# Designing a nanobody against a SUKH-3 immunity protein

A tyrosine sits in a loop of the SUKH-3 immunity protein from Microbacterium keratanolyticum, part of a toxin-antitoxin system. It belongs to a site that mixes small and hydrophobic residues with several acidic ones. Every structure and change in binding described here comes from computation, not experiment.

Target sequence: MKPGSASDVSRVVERLRSAGWQHAPAPAPDANLPARLEGALPDAIAWVSSFGLLSNAAETTWFLSRDDYARADADGFAWDEFEVLSRDAADDPESLAAVAAFWRSHLPILQSVDGAYVYLAVRSDGAVVCGEEPEFEETTVVADSIGHLLDRIIAEPVVPGDIIDRLFFRSAV

Starting nanobody: QVQLVESGGGLVQAEGSLRLSCLVSGDVPLGSDMGWYRQAPGKQREFVARISGYDITFYADSVRGRFTISKDNSKKTLYLQMGSLQPEDTAVYYCRLINRRYYWGQGTQVTVSS

Modelled complex:
């Protein structure tokens, strides 16, 4: 739910467009909430529902939108791709259970395949964490909330080499 | 709008070599990762190798040391050099453009005889 005319979403979109990102507005709401979003934090649901596309020009780093959580992972890079990769790499039942427990409490909201595979997820307490291959479940906190993450994206100057720069603003190929 | 066309498959004897090619056409975002997957009869499609926009390579354990992925951006072509081929490598091999969208080729058959 986005009150008022000047929202953090509009400011983030403007900031990212100036860096070459693509944006499309949210489609008309579907009455059916994707199963993975049932019980997710309200600010996470609001965020993923606030756009239809938000991706860098190469489409190698993108935020997940609401409809992305309704798709099966059959033919490509799915919303749960990194969880699947972690499950496939687990070689005993204890490791498999640990992977499952981790992803139940972490909702991915951004994926990057621009080099090493990286993601951002909302943890069940509202913090935003970053994970990176090969140990996806070994994370660092990058923001205390989605709102804090959006403020970091808007902020200038960009701190060279930090995760915000790496995900959103780096120019190297 | 993006098309991926694999070639170079065929019948080869065990311990032999093949080189697969994948020609990319259409509007492809620069920096996209690319990869090879394979599917044996009655099995799920599995990862073989990928190469990032920064030329960093990743391999499945079953092919590490035997297969080499590479690309030629000027020719818009992805390659898979396969050596020390075994009957277990028999599969249809698929090229994939790895980004937010799902782009797959039609596949090329590799058959390794004993």
């Amino acid at each position: 739910m986005k009150p008022g005319s000047a929202s953090d979403v509009s400011r983030v979109v403007e900031r990212l467009r100036s860096a070459g990102w693509q944006h499309a507005p949210a489609p008309a709401p579907d009455a059916n909430l994707p199963a993975r979003l049932e019980g997710a934090l309200p600010d996470a649901i609001a965020w993923v529902s606030s756009f239809g596309l938000l991706s860098n020009a190469a489409e190698t780093t993108w935020f997940l939108s609401r409809d992305d959580y309704a798709r099966a992972d059959a033919d490509g890079f799915a919303w749960d791709e990194f969880e699947v990769l972690s499950r496939d790499a687990a070689d005993d039942p204890e490791s498999l259970a640990a992977v499952a427990a981790f992803w139940r409490s972490h909702l991915p909201i951004l994926q990057s395949v621009d080099g090493a595979y990286v993601y951002l997820a909302v943890r069940s307490d509202g913090a935003v964490v970053c994970g990176e291959e090969p140990e996806f479940e070994e994370t660092t906190v990058v923001a205390d909330s989605i709102g804090h993450l959006l403020d970091r994206i808007i902020a200038e100057p960009v701190v060279p080499g930090d995760i915000i720069d790496r995900l959103f603003f780096r120019s190297a190929v | 709008q993006v098309q991926l066309v694999e070639s170079g498959g065929g019948l080869v004897q065990a311990e032999g070599s093949l080189r697969l090619s994948c020609l990319v056409s259409g509007d492809v975002p620069l920096g996209s990762d690319m990869g090879w997957y394979r599917q044996a009869p009655g099995k799920q499609r599995e990862f073989v190798a990928r190469i990032s926009g920064y030329d960093i390579t990743f391999y499945a354990d079953s092919v590490r040391g035997r297969f080499t992925i590479s690309k030629d951006n000027s020719k818009k072509t992805l390659y898979l050099q396969m050596g020390s081929l075994q009957p277990e490598d028999t599969a249809v091999y698929y090229c994939r453009l790895i980004n937010r969208r799902y782009y797959w080729g039609q596949g090329t058959q590799v058959t390794v005889s004993s």

Numbering runs sequentially along each chain, without an antibody scheme. All mutations are in the nanobody, and each variant is built on and compared with the current lead, initially the starting design.

## 1. R50->M

The variant is predicted to bind more weakly. In CDR2, R50 hydrogen-bonds to and rests against target Y117, and forms a salt bridge with target E133. Methionine offers length without charge or a hydrogen-bond donor, which may explain why no reliable placement emerges.

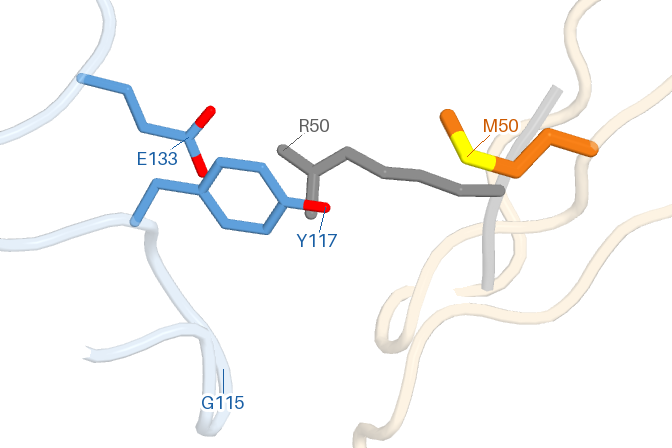
R50->M near target Y117 and E133, with the old side chain gray, the new one orange and target residues blue. Throughout, dashed lines are the polar contacts of just the one model drawn; the description keeps to bonds found in a majority of the models.

## 2. R100->P

Predicted binding is far weaker. R100 in CDR3 lies against target L53 and W62, and its backbone hydrogen-bonds to that of target E59. Proline lacks both the reach and a backbone NH, so it could disrupt both interactions, though the variant's position is uncertain.

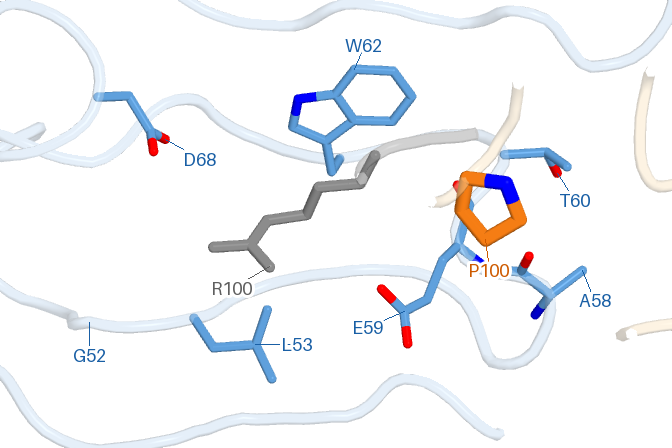
R100->P laid onto the earlier design's pose, near target L53, E59 and W62.

## 3. I98->Y

This variant is expected to bind much more weakly. I98 in CDR3 nestles against target F77 and V113. A tyrosine ring may be too large for that space, but there is no trustworthy pose to confirm it.

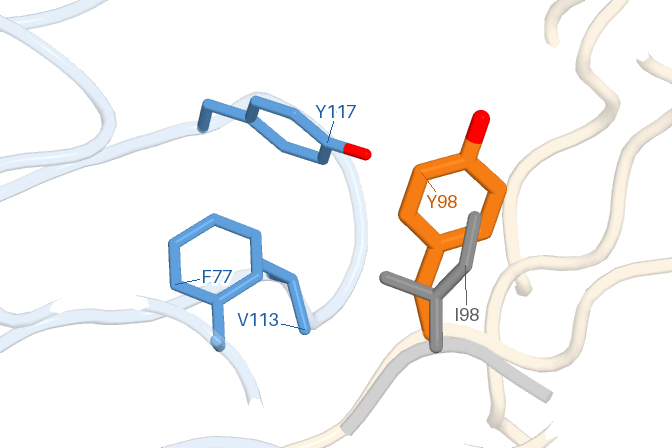
I98->Y beside target F77, V113 and Y117.

## 4. G31->N/D33->E

The pair is predicted to bind more tightly and becomes the current lead. CDR1 position 31 only grazes the target before and after. D33 is similarly distant, whereas the longer E33 meets target Y117 and hydrogen-bonds to it. Elsewhere, nanobody R96 and Y102 gain hydrogen bonds to target Y117 and E81 respectively, and R100 pairs with target D68. Extra reach plausibly helps, but neither mutation is tested alone.

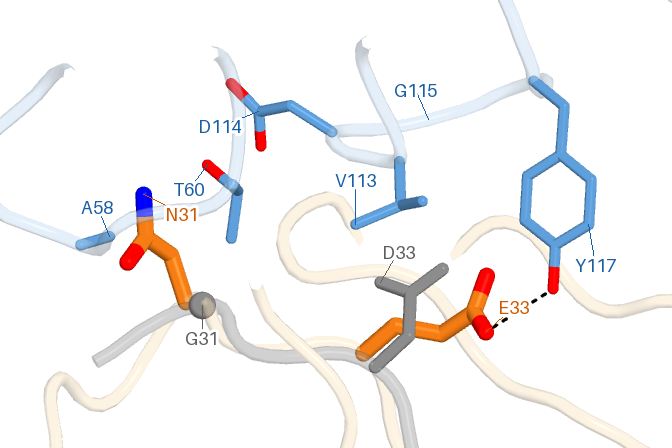
G31->N/D33->E near target T60, D114 and Y117.

## 5. R100->K

Modelled binding becomes much weaker, and the lead stands. R100 contacts target W62, the E59 backbone and D68, albeit near the like-charged R71. Lysine yields no dependable pose despite keeping the charge, suggesting that arginine's flat guanidinium group matters.

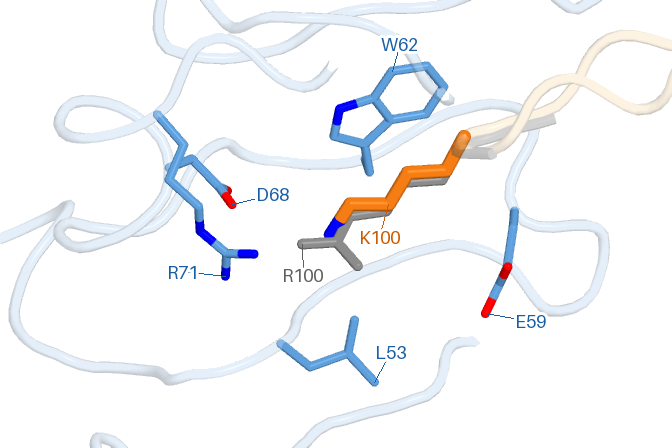
R100->K among target E59, W62, D68 and R71.

## 6. N99->R

Tighter binding is predicted, making this the current lead. R99 keeps asparagine's contacts with target E59 and T60 and adds a hydrogen bond to the target A58 backbone. The pose also shifts: nanobody N31 now hydrogen-bonds to target D114 and the G115 backbone, and S32 meets target V113. Nanobody E33 and R50 lose their packing against target Y117, and R50 its salt bridge. The gain may reflect this whole rearrangement.

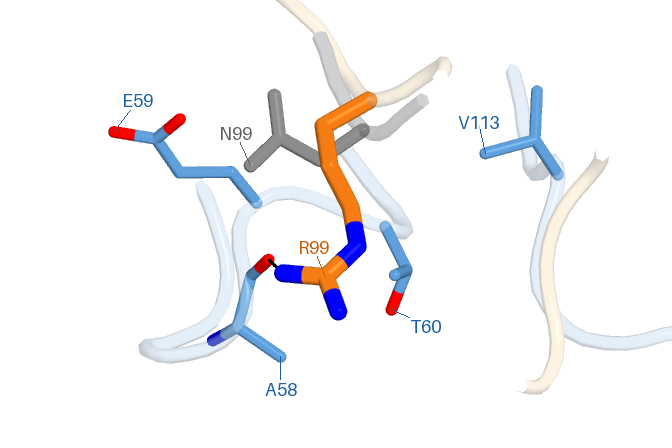
N99->R beside target A58, E59 and T60.

## 7. R99->K/R101->T

Together these are predicted to bind more weakly and are dropped. K99 keeps the bond to target A58 but loses T60. T101 gains a hydrogen bond to target E59, which R101 only brushes. The earlier shift appears to reverse, restoring R50's contacts and removing those of N31 and S32. That may be the cost, though neither mutation can be singled out.

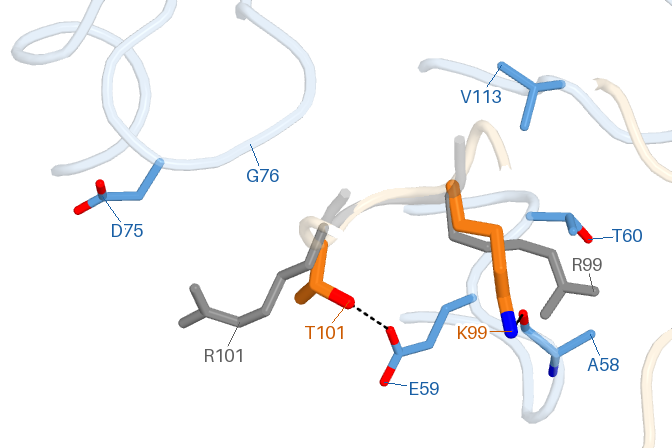
R99->K/R101->T near target A58, E59, T60 and D75.

## 8. S32->R/G53->I

The prediction is for much weaker binding, with no convincing docked position. Nanobody S32 sits against target V113, and nanobody G53 skims target G115. Both replacements add considerable bulk, so either could crowd this loop.

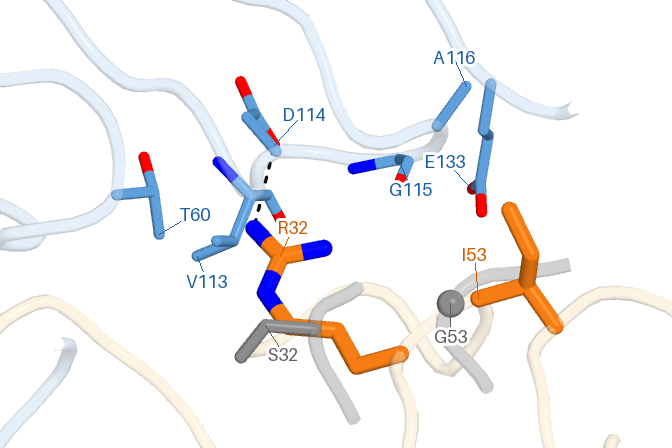
S32->R/G53->I around target V113, D114 and G115.

## 9. F58->Y

Predicted binding is essentially unchanged, so the lead stays. In this pose neither ring at CDR2 position 58 makes lasting contact with the target, apparently leaving the added hydroxyl without a partner.

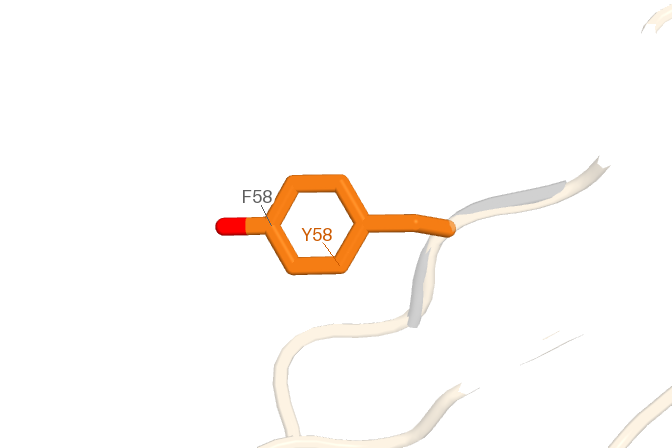
F58->Y, with no target residue close enough to be drawn.

## 10. I98->D

This variant is predicted to bind more tightly and takes over as the current lead. Aspartate still touches target F77 and V113 and adds a hydrogen bond to target Y117. Nanobody E33 trades its own Y117 bond for contact with target V113 and bonds to the G115 and A116 backbone. Nanobody S32 lets go of target V113, and Y103 of target E59. Given tyrosine's result, position 98 seems to suit a compact side chain that can accept a hydrogen bond.

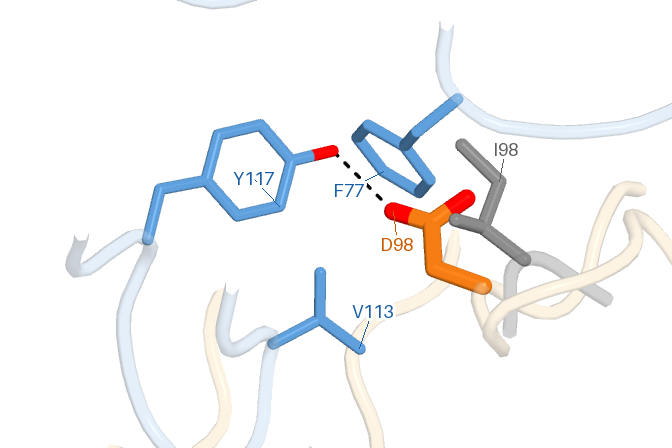
I98->D beside target F77, V113 and Y117.

## 11. Y102->Q

The computed binding stays about level, and Y102 is retained. Glutamine preserves the backbone bond to target D75 and contact with F77, but gives up the packing against D75 and G76 and the bond to G76. Nanobody E33 changes backbone partners, and R50 loses its bond to target Y117. The ring appears dispensable.

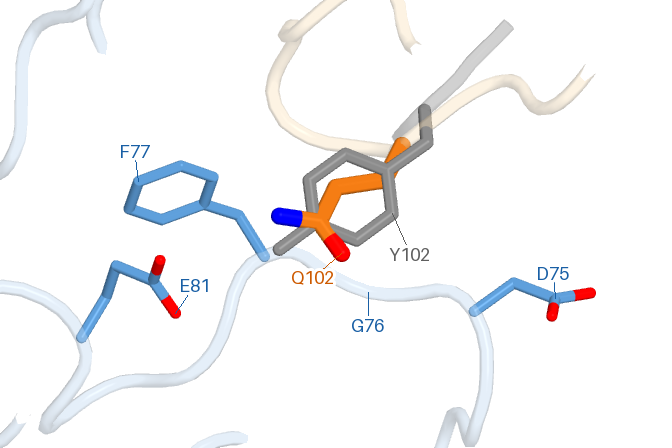
Y102->Q near target D75, G76 and F77.

## 12. Y54->R

No appreciable change in binding is predicted, and the lead holds. Y54 in CDR2 covers target G115 and A116, with a backbone bond to G115. Arginine instead forms a salt bridge with target E132, close to the positive target R166. Gains and losses probably cancel.

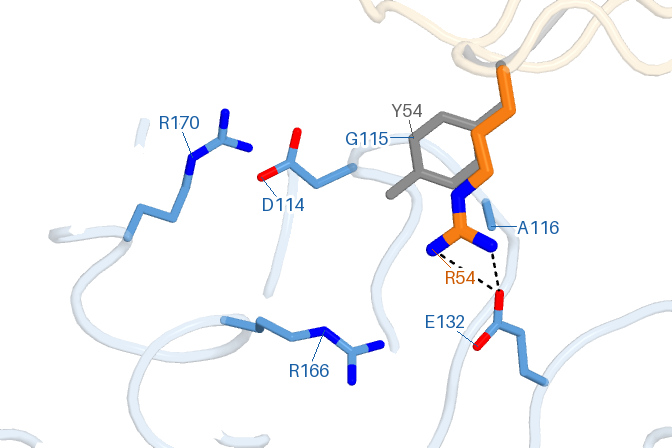
Y54->R near target G115, A116, E132 and R166.

## 13. S52->N/F58->Y

The combination is expected to bind more tightly and is carried forward. S52 hardly reaches target E133, while F58 now rests against it. Both N52 and Y58 hydrogen-bond to this glutamate, as suits donors facing a carboxylate. Nanobody D98 also settles against target Y117 and R101 pairs with target D73, while E33 and Y54 lose bonds to target G115. F58->Y was neutral alone, but in a different pose, so the credit cannot be divided.

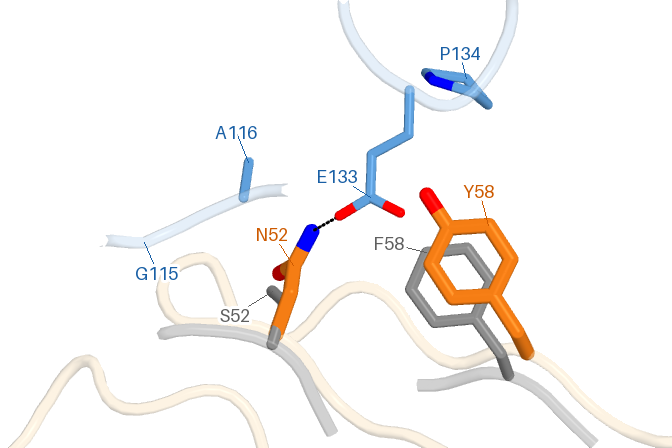
S52->N/F58->Y beside target E133 and P134.

## 14. E33->I/R101->K/Y102->N

Predicted binding tightens, giving a new current lead. E33 lies against target V113, A116 and Y117, bonding to the A116 backbone but sitting near the like-charged E133. Isoleucine gives up that bond, removes the likely repulsion and also covers target G115. K101 keeps the salt bridge to target D73, and N102 holds target D75 and F77 but releases G76.

The nanobody framework joins in, with R45 pairing with target D75 and F47 meeting target L85, while Y58 reaches target P134. No single mutation's contribution is isolated.

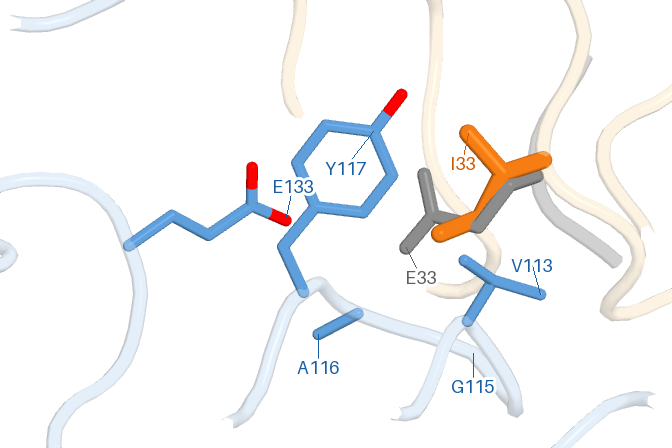
E33->I among target V113, G115, A116, Y117 and E133.

## 15. N31->E/R100->G

This pair is predicted to bind far more weakly and is set aside. N31 hydrogen-bonds to target D114 and lies against G115. Glutamate, a poor partner for aspartate, keeps only a glancing contact with G115. G100 retains backbone bonds to target E59 and F77 but loses arginine's salt bridge to E59 and its packing against L53, E59 and W62.

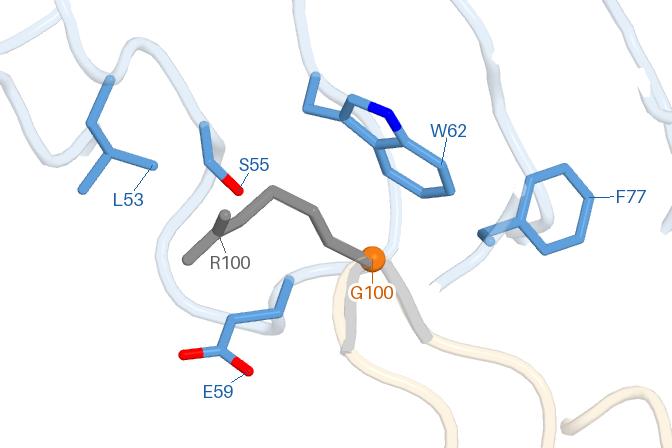
R100->G near target L53, E59, W62 and F77.

## 16. R100->G

Alone, this mutation is predicted to bind more weakly, so the lead is unchanged. R100's side-chain contacts vanish, as do its backbone bond to target F77 and K101's salt bridge, while the backbone bond to target E59 survives. The drop is smaller than in variant 15, implying that N31->E carries its own cost there.

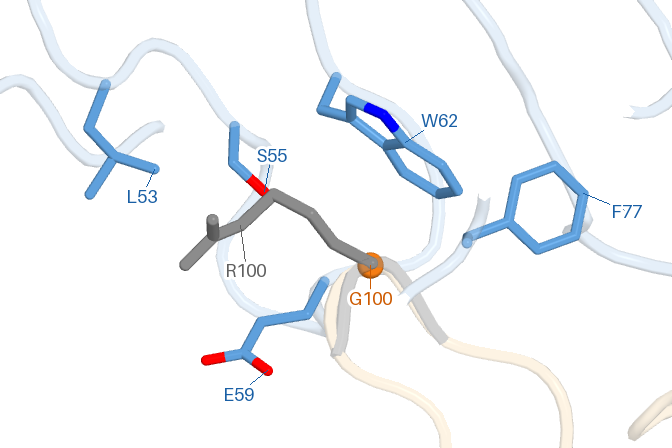
R100->G with target L53, S55, E59, W62 and F77.

## The resulting design

Variant 14 is the best overall, with a confidently modelled interface and much tighter predicted binding than the start. It carries G31->N/D33->I/S52->N/F58->Y/I98->D/N99->R/R101->K/Y102->N.

Final nanobody: QVQLVESGGGLVQAEGSLRLSCLVSGDVPLNSIMGWYRQAPGKQREFVARINGYDITYYADSVRGRFTISKDNSKKTLYLQMGSLQPEDTAVYYCRLDRRKNYWGQGTQVTVSS

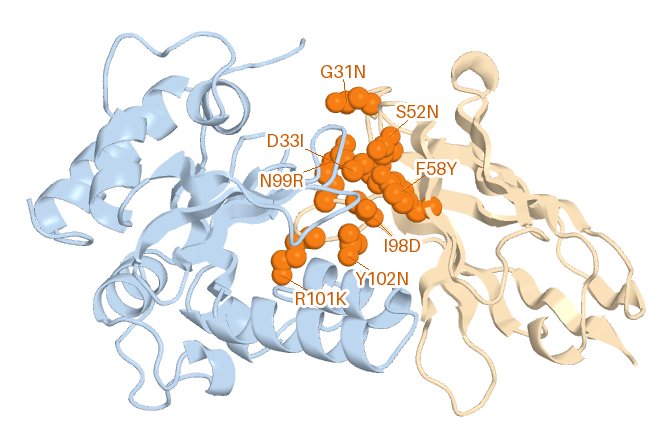
The whole final complex, with the target pale blue, the nanobody pale orange and side chains that differ from the start as orange spheres.

## What this target wants from a binder

In CDR3, the predictions favor arginine at 100, spanning target L53, E59 and W62, and arginine at 99, reaching the target A58 backbone. Position 98 does best with a compact aspartate bonded to target Y117. A positive residue at 101 complements target D73, while 102 can hold target D75 and F77 without a ring.

In CDR1, they favor a neutral hydrogen-bonding residue at 31 for target D114 and, less certainly, a hydrophobic one at 33 over the target's V113 to Y117 loop. In CDR2, arginine at 50 and hydrogen-bond donors at 52 and 58 suit target E133.

They disfavor proline, lysine or glycine at 100, methionine at 50, a large ring at 98, an acid at 31 facing target D114, and enlarging 32 and 53 together.